# A minibinder and its interface with a MaoC-like domain

The starting design is a 92-residue minibinder that rests its strands, a loop and a helix against a bacterial MaoC-like domain-containing protein. All structures and effects described here come from computational prediction, not measurement.

Target sequence: MAKQVCYEDVELGTEVTPLAKIATTRMLVQWAGASGDFNPLHYDEDFAKAMGVGAPIVHGALKRAWLGQLMTDWIGEDGRLKKLSCQYRGMDYPRKMKTMEEPRDGETWWCKGKVIKKYEEGGEHLVECEIWVENGKGDRTTPGSALVALPARKKK

Starting binder sequence: MTLRERIKEKVEKWAKENGLDITVKFEPLDQETEDSHAISSLLINGKGEVVKLPIEKFDDLLDFLDEEIGEEYGAEFARSDYEDKRYLIVLV

Co-folded model of the target and the binder:
């Protein structure tokens, strides 16, 4: 369990602790069921080819959720995630399944971020981060930003 | 004005501002669906030939479209490289 990050602990350029993810076709089924997003682009091979995408892709919202986890894991229990936005710039293709539970070999996705601004406003210690999801080739398929409030280091 | 017409208008505006002779051609879908909020398109020149902009320029166009119409229509603009073509994919 990571130590609580405090406002005094970060500076411009500080890296958010990276978060590894493996997207699978099984995850896409789970996400579709939970979210109600049954756009065929996420499960139909012929539809994806007709669209010029080539194969079913990971839901943008699932990648947004990964970036949410990236930030909440980093800021800890005493931090607050105030804003998160992202853009779905590139396509991410899930690993197919070898068994019900085991994915086939394939990409590992990395959720990353870095501090680009820090300031104080309204009694809060605010930190703005550039964030992104990158594929196994290092392409930033889902860039974004986050605003968090971090606790000040306690004097006790 | 339809979302497709708005996209065409903005792509052509961006192209002029960047000294390019570019417009957009929308690909039809074989499937009829009420959730056809996914739009597939290609960039073409004045001769109707498919144009494959370098990634940096293409992504600059995506940023422009996001700023100009993304919020208004709730649209997301993405790049897809498939079969040696660079598609402008729009998800609504």
């Amino acid at each position: 369990m990571a130590k609580q990050v405090c406002y005094e602990d970060v500076e411009l350029g500080t890296e958010v602790t990276p978060l590894a993810k493996i997207a699978t076709t099984r995850m896409l089924v789970q996400w579709a069921g939970a979210s109600g997003d049954f756009n065929p682009l996420h499960y139909d091979e012929d539809f994806a080819k007709a669209m010029g995408v080539g194969a079913p892709i990971v839901h943008g919202a699932l990648k947004r959720a990964w970036l949410g986890q990236l930030m909440t894991d980093w800021i800890g229990e005493d931090g607050r995630l105030k804003k998160l936005s992202c853009q779905y710039r590139g396509m991410d293709y899930p690993r197919k399944m070898k068994t019900m539970e085991e994915p086939r070999d394939g990409e590992t996705w990395w959720c990353k971020g870095k501090v680009i601004k820090k300031y104080e406003e309204g009694g809060e210690h605010l930190v703005e981060c550039e964030i992104w999801v990158e594929n196994g080739k290092g392409d930033r398929t889902t860039p974004g930003s986050a605003l968090v409030a971090l606790p000040a280091r306690k004097k006790k | 004005m339809t979302l497709r017409e708005r996209i065409k208008e903005k792509v052509e505006k961006w192209a002029k501002e960047n000294g390019l002779d570019i417009t957009v051609k929308f690909e039809p879908l074989d499937q009829e669906t009420e959730d056809s909020h996914a739009i597939s398109s290609l960039l073409i020149n004045g001769k109707g030939e498919v144009v494959k902009l370098p990634i940096e320029k293409f992504d600059d166009l995506l940023d422009f479209l996001d700023e100009e119409i993304g919020e208004e229509y709730g649209a997301e603009f993405a790049r897809s490289d498939y079969e040696d073509k660079r598609y402008l994919i729009v998800l609504v």

The binder's third strand runs beside a target loop, with F77 and R79 hydrogen-bonding to target R89. From the second helix, binder L62 packs against that arginine and D63 forms a salt bridge with it. Binder S80, Y82, Y87 and I89 gather around another target loop, G52 to G54, while binder L29, A38 and S40 meet target M51.

Every substitution is in the binder, and each variant is built on and compared with the current lead, the best design up to that point.

## The C-terminus and the contacts with target M51 and Y88

The V92→K variant shows improved predicted binding over the start. Neither valine nor lysine at this last position of the fourth strand holds a steady contact with the target, so the contacts do not explain the gain. K92 is carried forward.

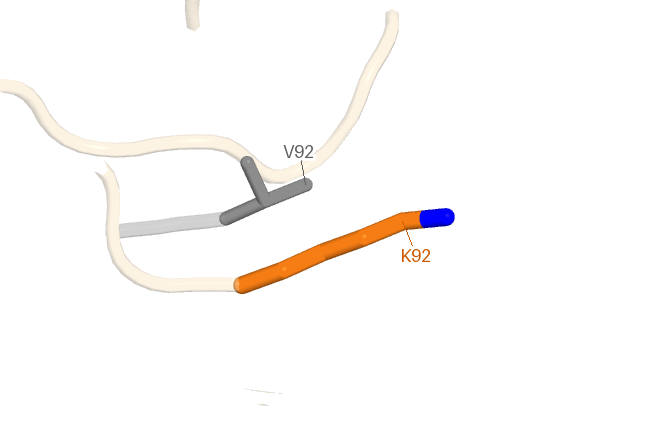
V92→K, with the old side chain gray and the new one orange; target residues, blue in other close-ups, are too distant to be drawn. Each close-up shows one of several predicted models, with close polar atoms joined by dashes; a bond that most other predictions lack is treated as absent in the text.

As far as predicted binding goes, A38→P is neutral. Alanine in this binder loop touches only target M51, whereas proline also reaches target N39, L41 and F47. Covering more of this largely hydrophobic patch brings no evident benefit, and the current lead keeps alanine.

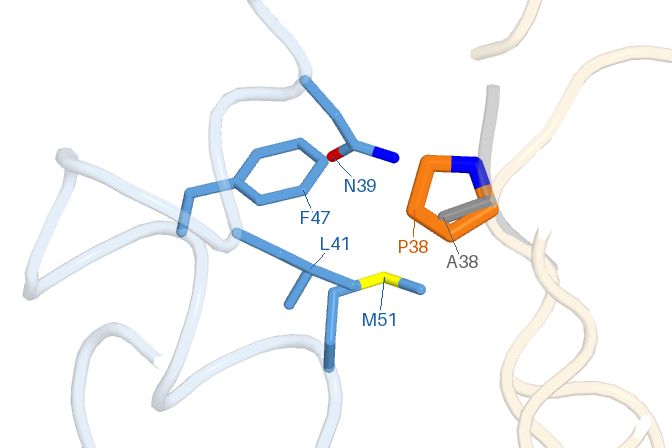
A38→P beside target N39, L41, F47 and M51.

The computed outcome of A78→R is a large loss of binding. The third-strand alanine fits against target Y88. Arginine keeps that contact and reaches target M91, but brings its positive charge close to target K63, while binder L29 and D59 lose their packing on target A50 and R89, respectively. Repulsion and added bulk are both plausible causes.

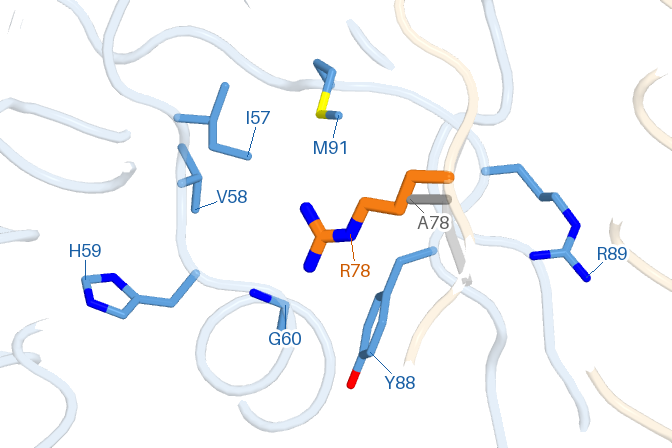
A78→R among target I57 to G60, Y88, R89 and M91.

Were the binder to take on A38→E/E76→N, the expected result would be no real change in binding. E38 keeps the contact with target M51, adds target L41 and hydrogen-bonds to target N39. On the third strand, N76 stays against target Y88 and gains a bond to its backbone. Losses elsewhere, including binder R79's bond to the target R89 backbone, may offset these additions. Neither substitution is kept.

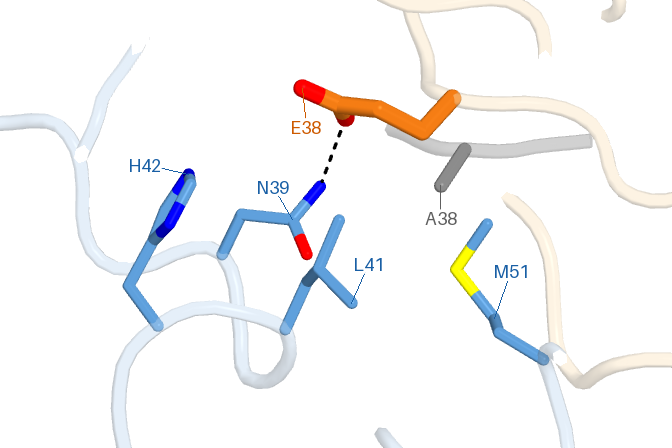
A38→E beside target N39, L41, H42 and M51.

The modelled effect of L62→I/S80→Y is sharply reduced target engagement, and the binder can no longer be placed reliably. In the current lead, L62 lies against target R89, while S80 bonds to the target G52 backbone and nestles against target V53 and M91. Tyrosine may be too large for that space, but its effect cannot be separated from the helix substitution.

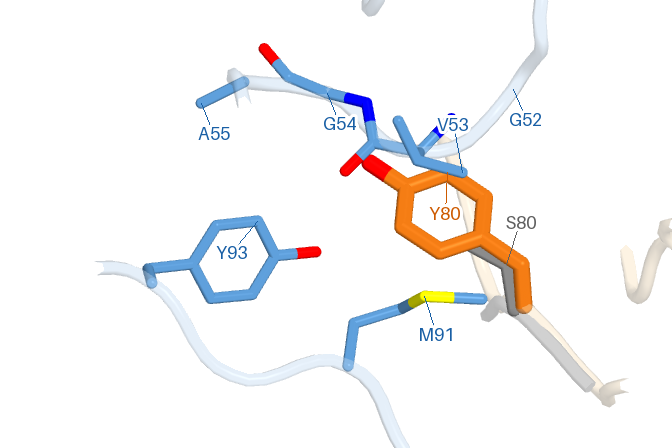
S80→Y, laid onto the earlier design's pose, near target G52 to A55, M91 and Y93.

## The binder's loops and third strand

Against the target, the E27→N variant is predicted to perform better than the current lead. The loop glutamate has no stable partner, whereas asparagine hydrogen-bonds to the target A50 backbone and touches target M51. Unlike a carboxylate, its amide can donate a hydrogen bond, which may outweigh the loss of binder L29's contact with target A50. N27 joins K92 in the current lead.

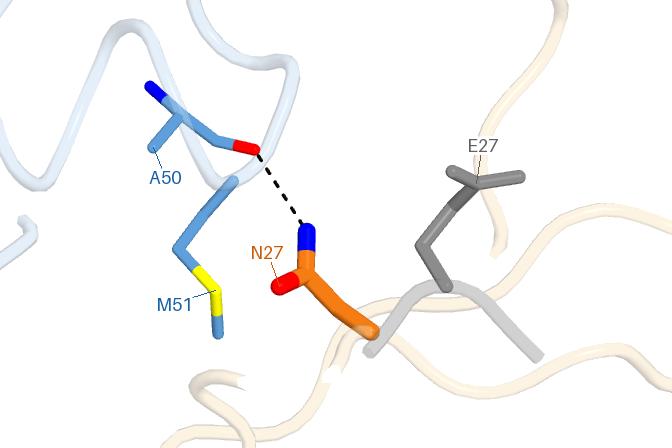
E27→N beside target A50 and M51.

The E76→Q variant shows reduced predicted binding. Both side chains lie against target Y88, while binder Y82 trades a contact with target V53 for one with target K49. Lost charge is an incomplete explanation, since uncharged asparagine is tolerated here alongside A38→E. The cause is unclear, and E76 stays.

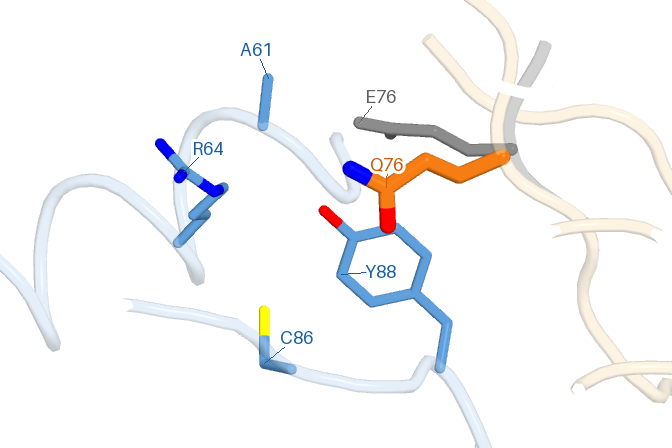
E76→Q near target A61, R64, C86 and Y88.

For modelled binding, D30→S/A38→S is beneficial. Loop position 30 only grazes target M51 before and after. Position 38 exchanges alanine's contact, now with target F47, for a hydrogen bond to target N39. Binder I89 also gains packing on target M91, while binder L91 leaves target Y88. A small hydroxyl suits an asparagine partner, but neither substitution can be credited alone. Both are carried forward.

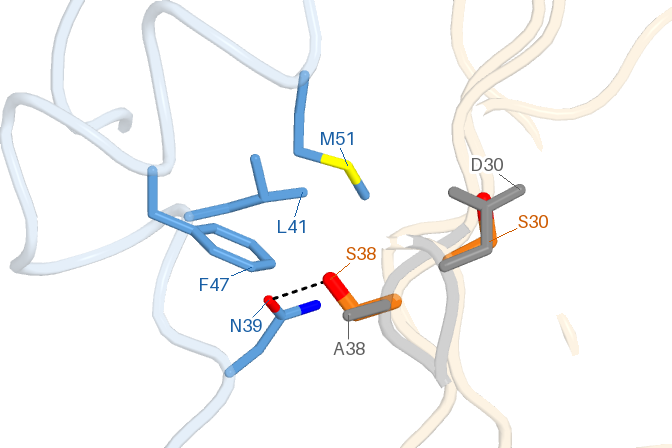
D30→S/A38→S with target N39, L41, F47 and M51.

The predicted outcome of R79→E/S80→T is a large loss of binding. Threonine preserves serine's contacts with target G52, V53 and M91. Glutamate, however, gives up arginine's bonds to the backbone of target Y88 and R89 and finds no lasting replacement. Binder N27, H37 and D59 lose contacts too. This suggests disrupted pairing along the strand, although threonine may contribute.

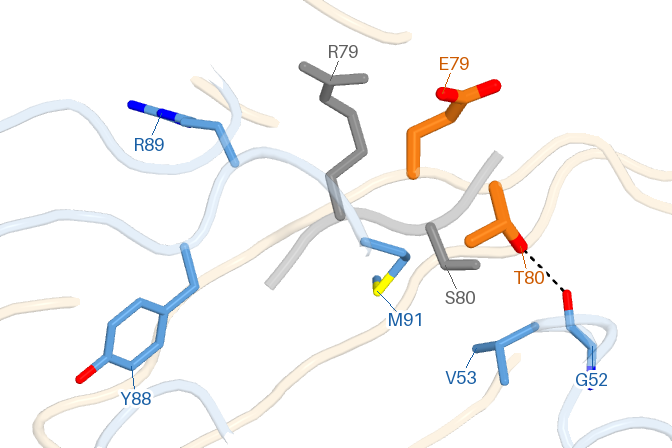
R79→E/S80→T with target G52, V53, Y88, R89 and M91.

With S38→V, the binder would be expected to bind about as well as before. Valine replaces the hydrogen bond to target N39 with packing against target N39, L41 and F47, and binder H37 loses its backbone bond to target N39. Nonpolar contact seems to compensate for the polar bonds, and serine stays.

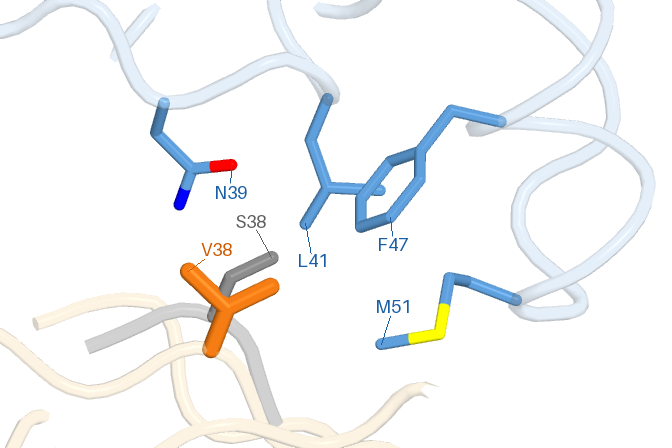
S38→V beside target N39, L41, F47 and M51.

The computed effect of S38→I/R79→Y is much weaker engagement than in the current lead. Isoleucine trades serine's hydrogen bond for packing on target N39, L41, F47 and M51. Tyrosine pairs its backbone with target R89, where arginine pairs with target Y88, and binder N27, H37 and D59 lose contacts. This pair alone cannot show which substitution is responsible.

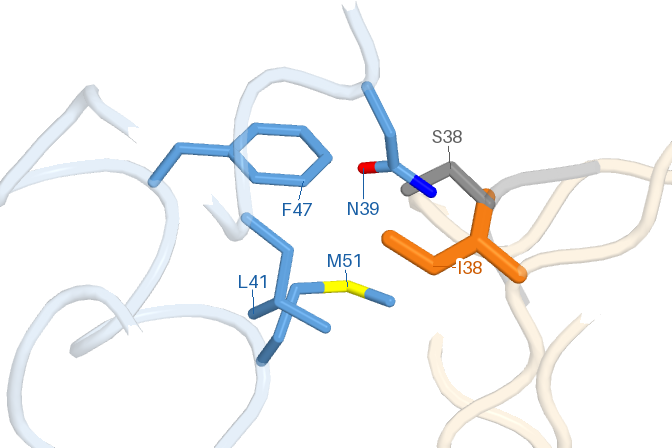
S38→I, from the paired variant, with target N39, L41, F47 and M51.

## The fourth strand and the surface around target M51

The I89→W variant is predicted to perform far worse than the current lead. On the fourth strand, isoleucine sits against target V53 and M91, and tryptophan extends this to target L41, M51 and G52. Although other contacts also form, binder N27 and D59 lose packing and H37 loses its backbone bond. The large ring probably shifts how the binder sits.

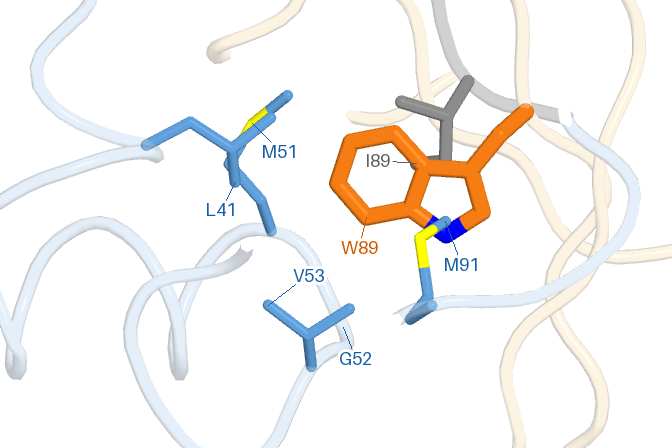
I89→W among target L41, M51, G52, V53 and M91.

The L29→R variant shows essentially unchanged predicted binding. The loop leucine only brushes target F47, A50 and M51, while arginine settles against target F47. This position appears peripheral enough to accommodate a long, charged side chain, but the current lead retains leucine.

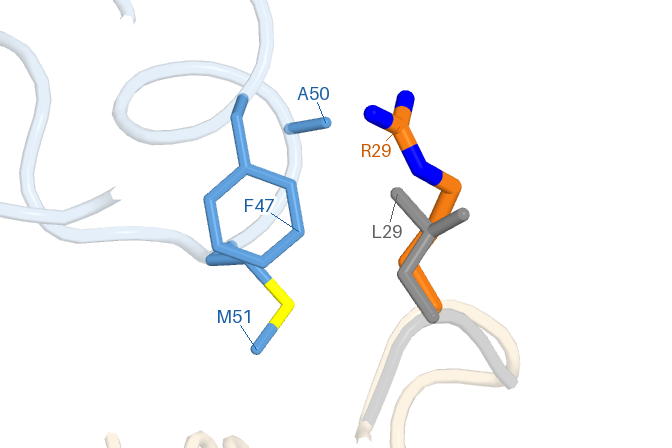
L29→R beside target F47, A50 and M51.

In terms of computed binding, I89→V/L91→P is neutral. Valine keeps the contact with target V53 but no longer reaches target M91. Near the end of the strand, leucine only skims the target, whereas P91 makes a backbone hydrogen bond to target N39. The effects may cancel or may both be small, and neither substitution is kept.

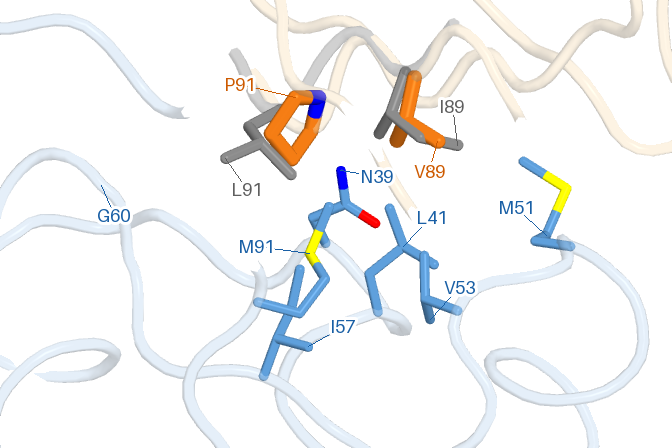
I89→V/L91→P with target N39, L41, M51, V53, I57, G60 and M91.

## Around target R89 and N39

The modelled outcome of L62→D is a large loss of binding. Aspartate replaces leucine's packing against target R89 with a salt bridge, but binder D66 loses its own bridge to that arginine, and binder N27 and A78 lose packing. With D59, D63 and D66 already on this helix, another acid probably crowds like charges while removing a useful nonpolar surface.

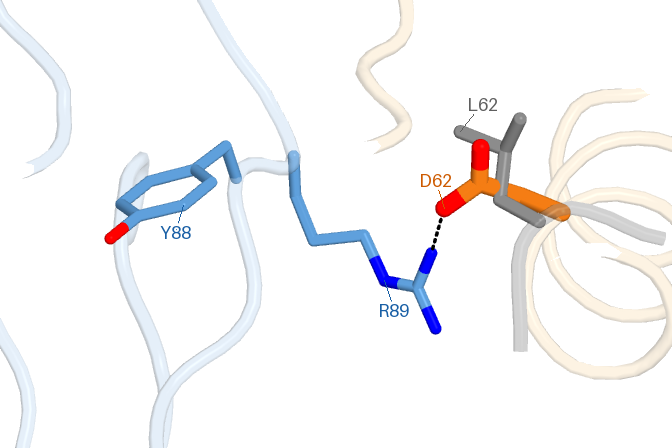
L62→D beside target Y88 and R89.

Were the binder to adopt N27→D/L91→S, the predicted result would be a severe loss of binding, with no dependable placement on the target. Aspartate lacks the amide with which N27 probably bonds to the target A50 backbone, and serine removes a hydrophobic side chain near target L41 and I57. Either could matter, but there are no reliable new contacts to decide between them.

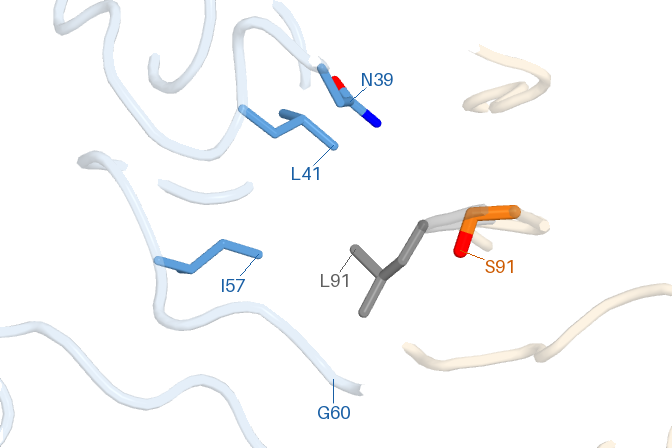
L91→S, laid onto the earlier design's pose, near target N39, L41, I57 and G60.

With S38→I alone, modelled target engagement is comparable to the current lead. Isoleucine rests against target N39 and F47, while the hydrogen bonds from binder positions 37 and 38 to target N39 disappear. As with valine, the exchange looks even, and serine is retained.

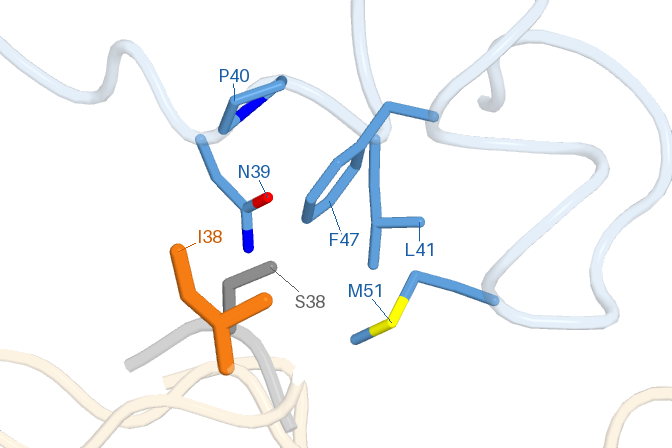
S38→I beside target N39, P40, L41, F47 and M51.

Against the target, the R79→Y variant is predicted to perform far worse than the current lead. Backbone pairing again moves from target Y88 to R89, and binder N27, H37 and D59 again lose contacts. Since S38→I alone is neutral, tyrosine is enough to account for the loss when the two are combined. The side chain at position 79 seems to influence the seating of the whole binder, though the contacts do not reveal how.

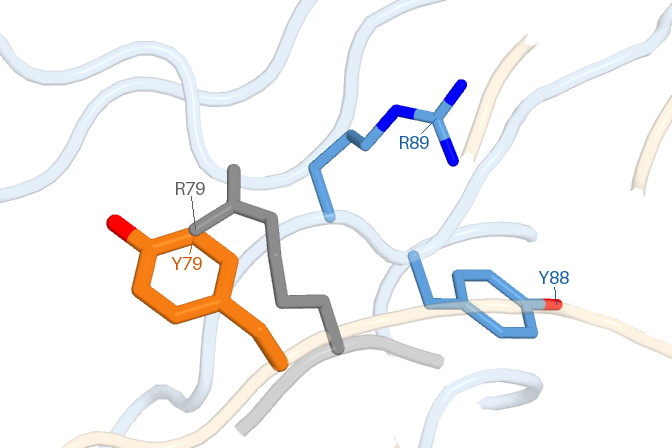
R79→Y beside target Y88 and R89.

## The interface as a whole

The best design of the series carries E27→N/D30→S/A38→S/V92→K. It is predicted to bind far better than the start, with a confidently modelled interface.

Final binder sequence: MTLRERIKEKVEKWAKENGLDITVKFNPLSQETEDSHSISSLLINGKGEVVKLPIEKFDDLLDFLDEEIGEEYGAEFARSDYEDKRYLIVLK

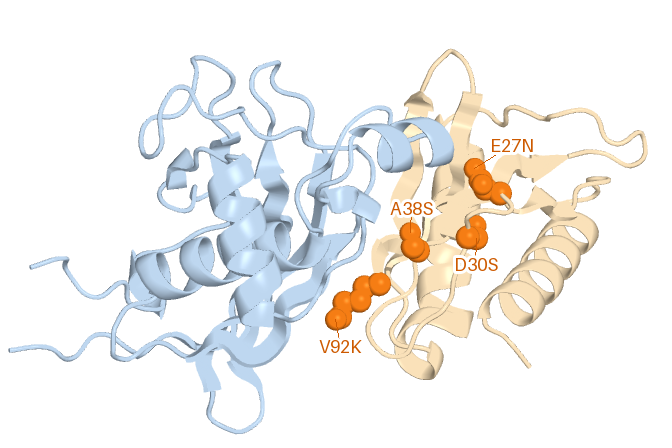
The final complex, with the target pale blue, the binder pale orange and the side chains that differ from the start as orange spheres.

The predictions favor a binder whose third strand hydrogen-bonds along target Y88 and R89, with glutamate at 76, a small alanine at 78 and arginine at 79. On the second helix, they favor surrounding target R89 with the acids D59, D63 and D66 while keeping a nonpolar leucine at 62. Against target V53 and M91, the favored arrangement is a medium-sized aliphatic residue at binder position 89 beside serine at 80, although that serine is never varied alone.

In the binder's loops, the predictions favor asparagine at 27 to bond with the target A50 backbone, while nearby binder S40 bonds to the backbone of target M51. Serines at 30 and 38 help as a pair, and valine or isoleucine serves about as well at 38. Position 29 tolerates arginine, and lysine at 92 is preferred without any steady contact.

The predictions argue against arginine at 78, tyrosine at 79, tryptophan at 89 and an extra acid at 62. Each offers a new local contact but costs established ones elsewhere, so a substitution is best judged by what happens across the whole interface.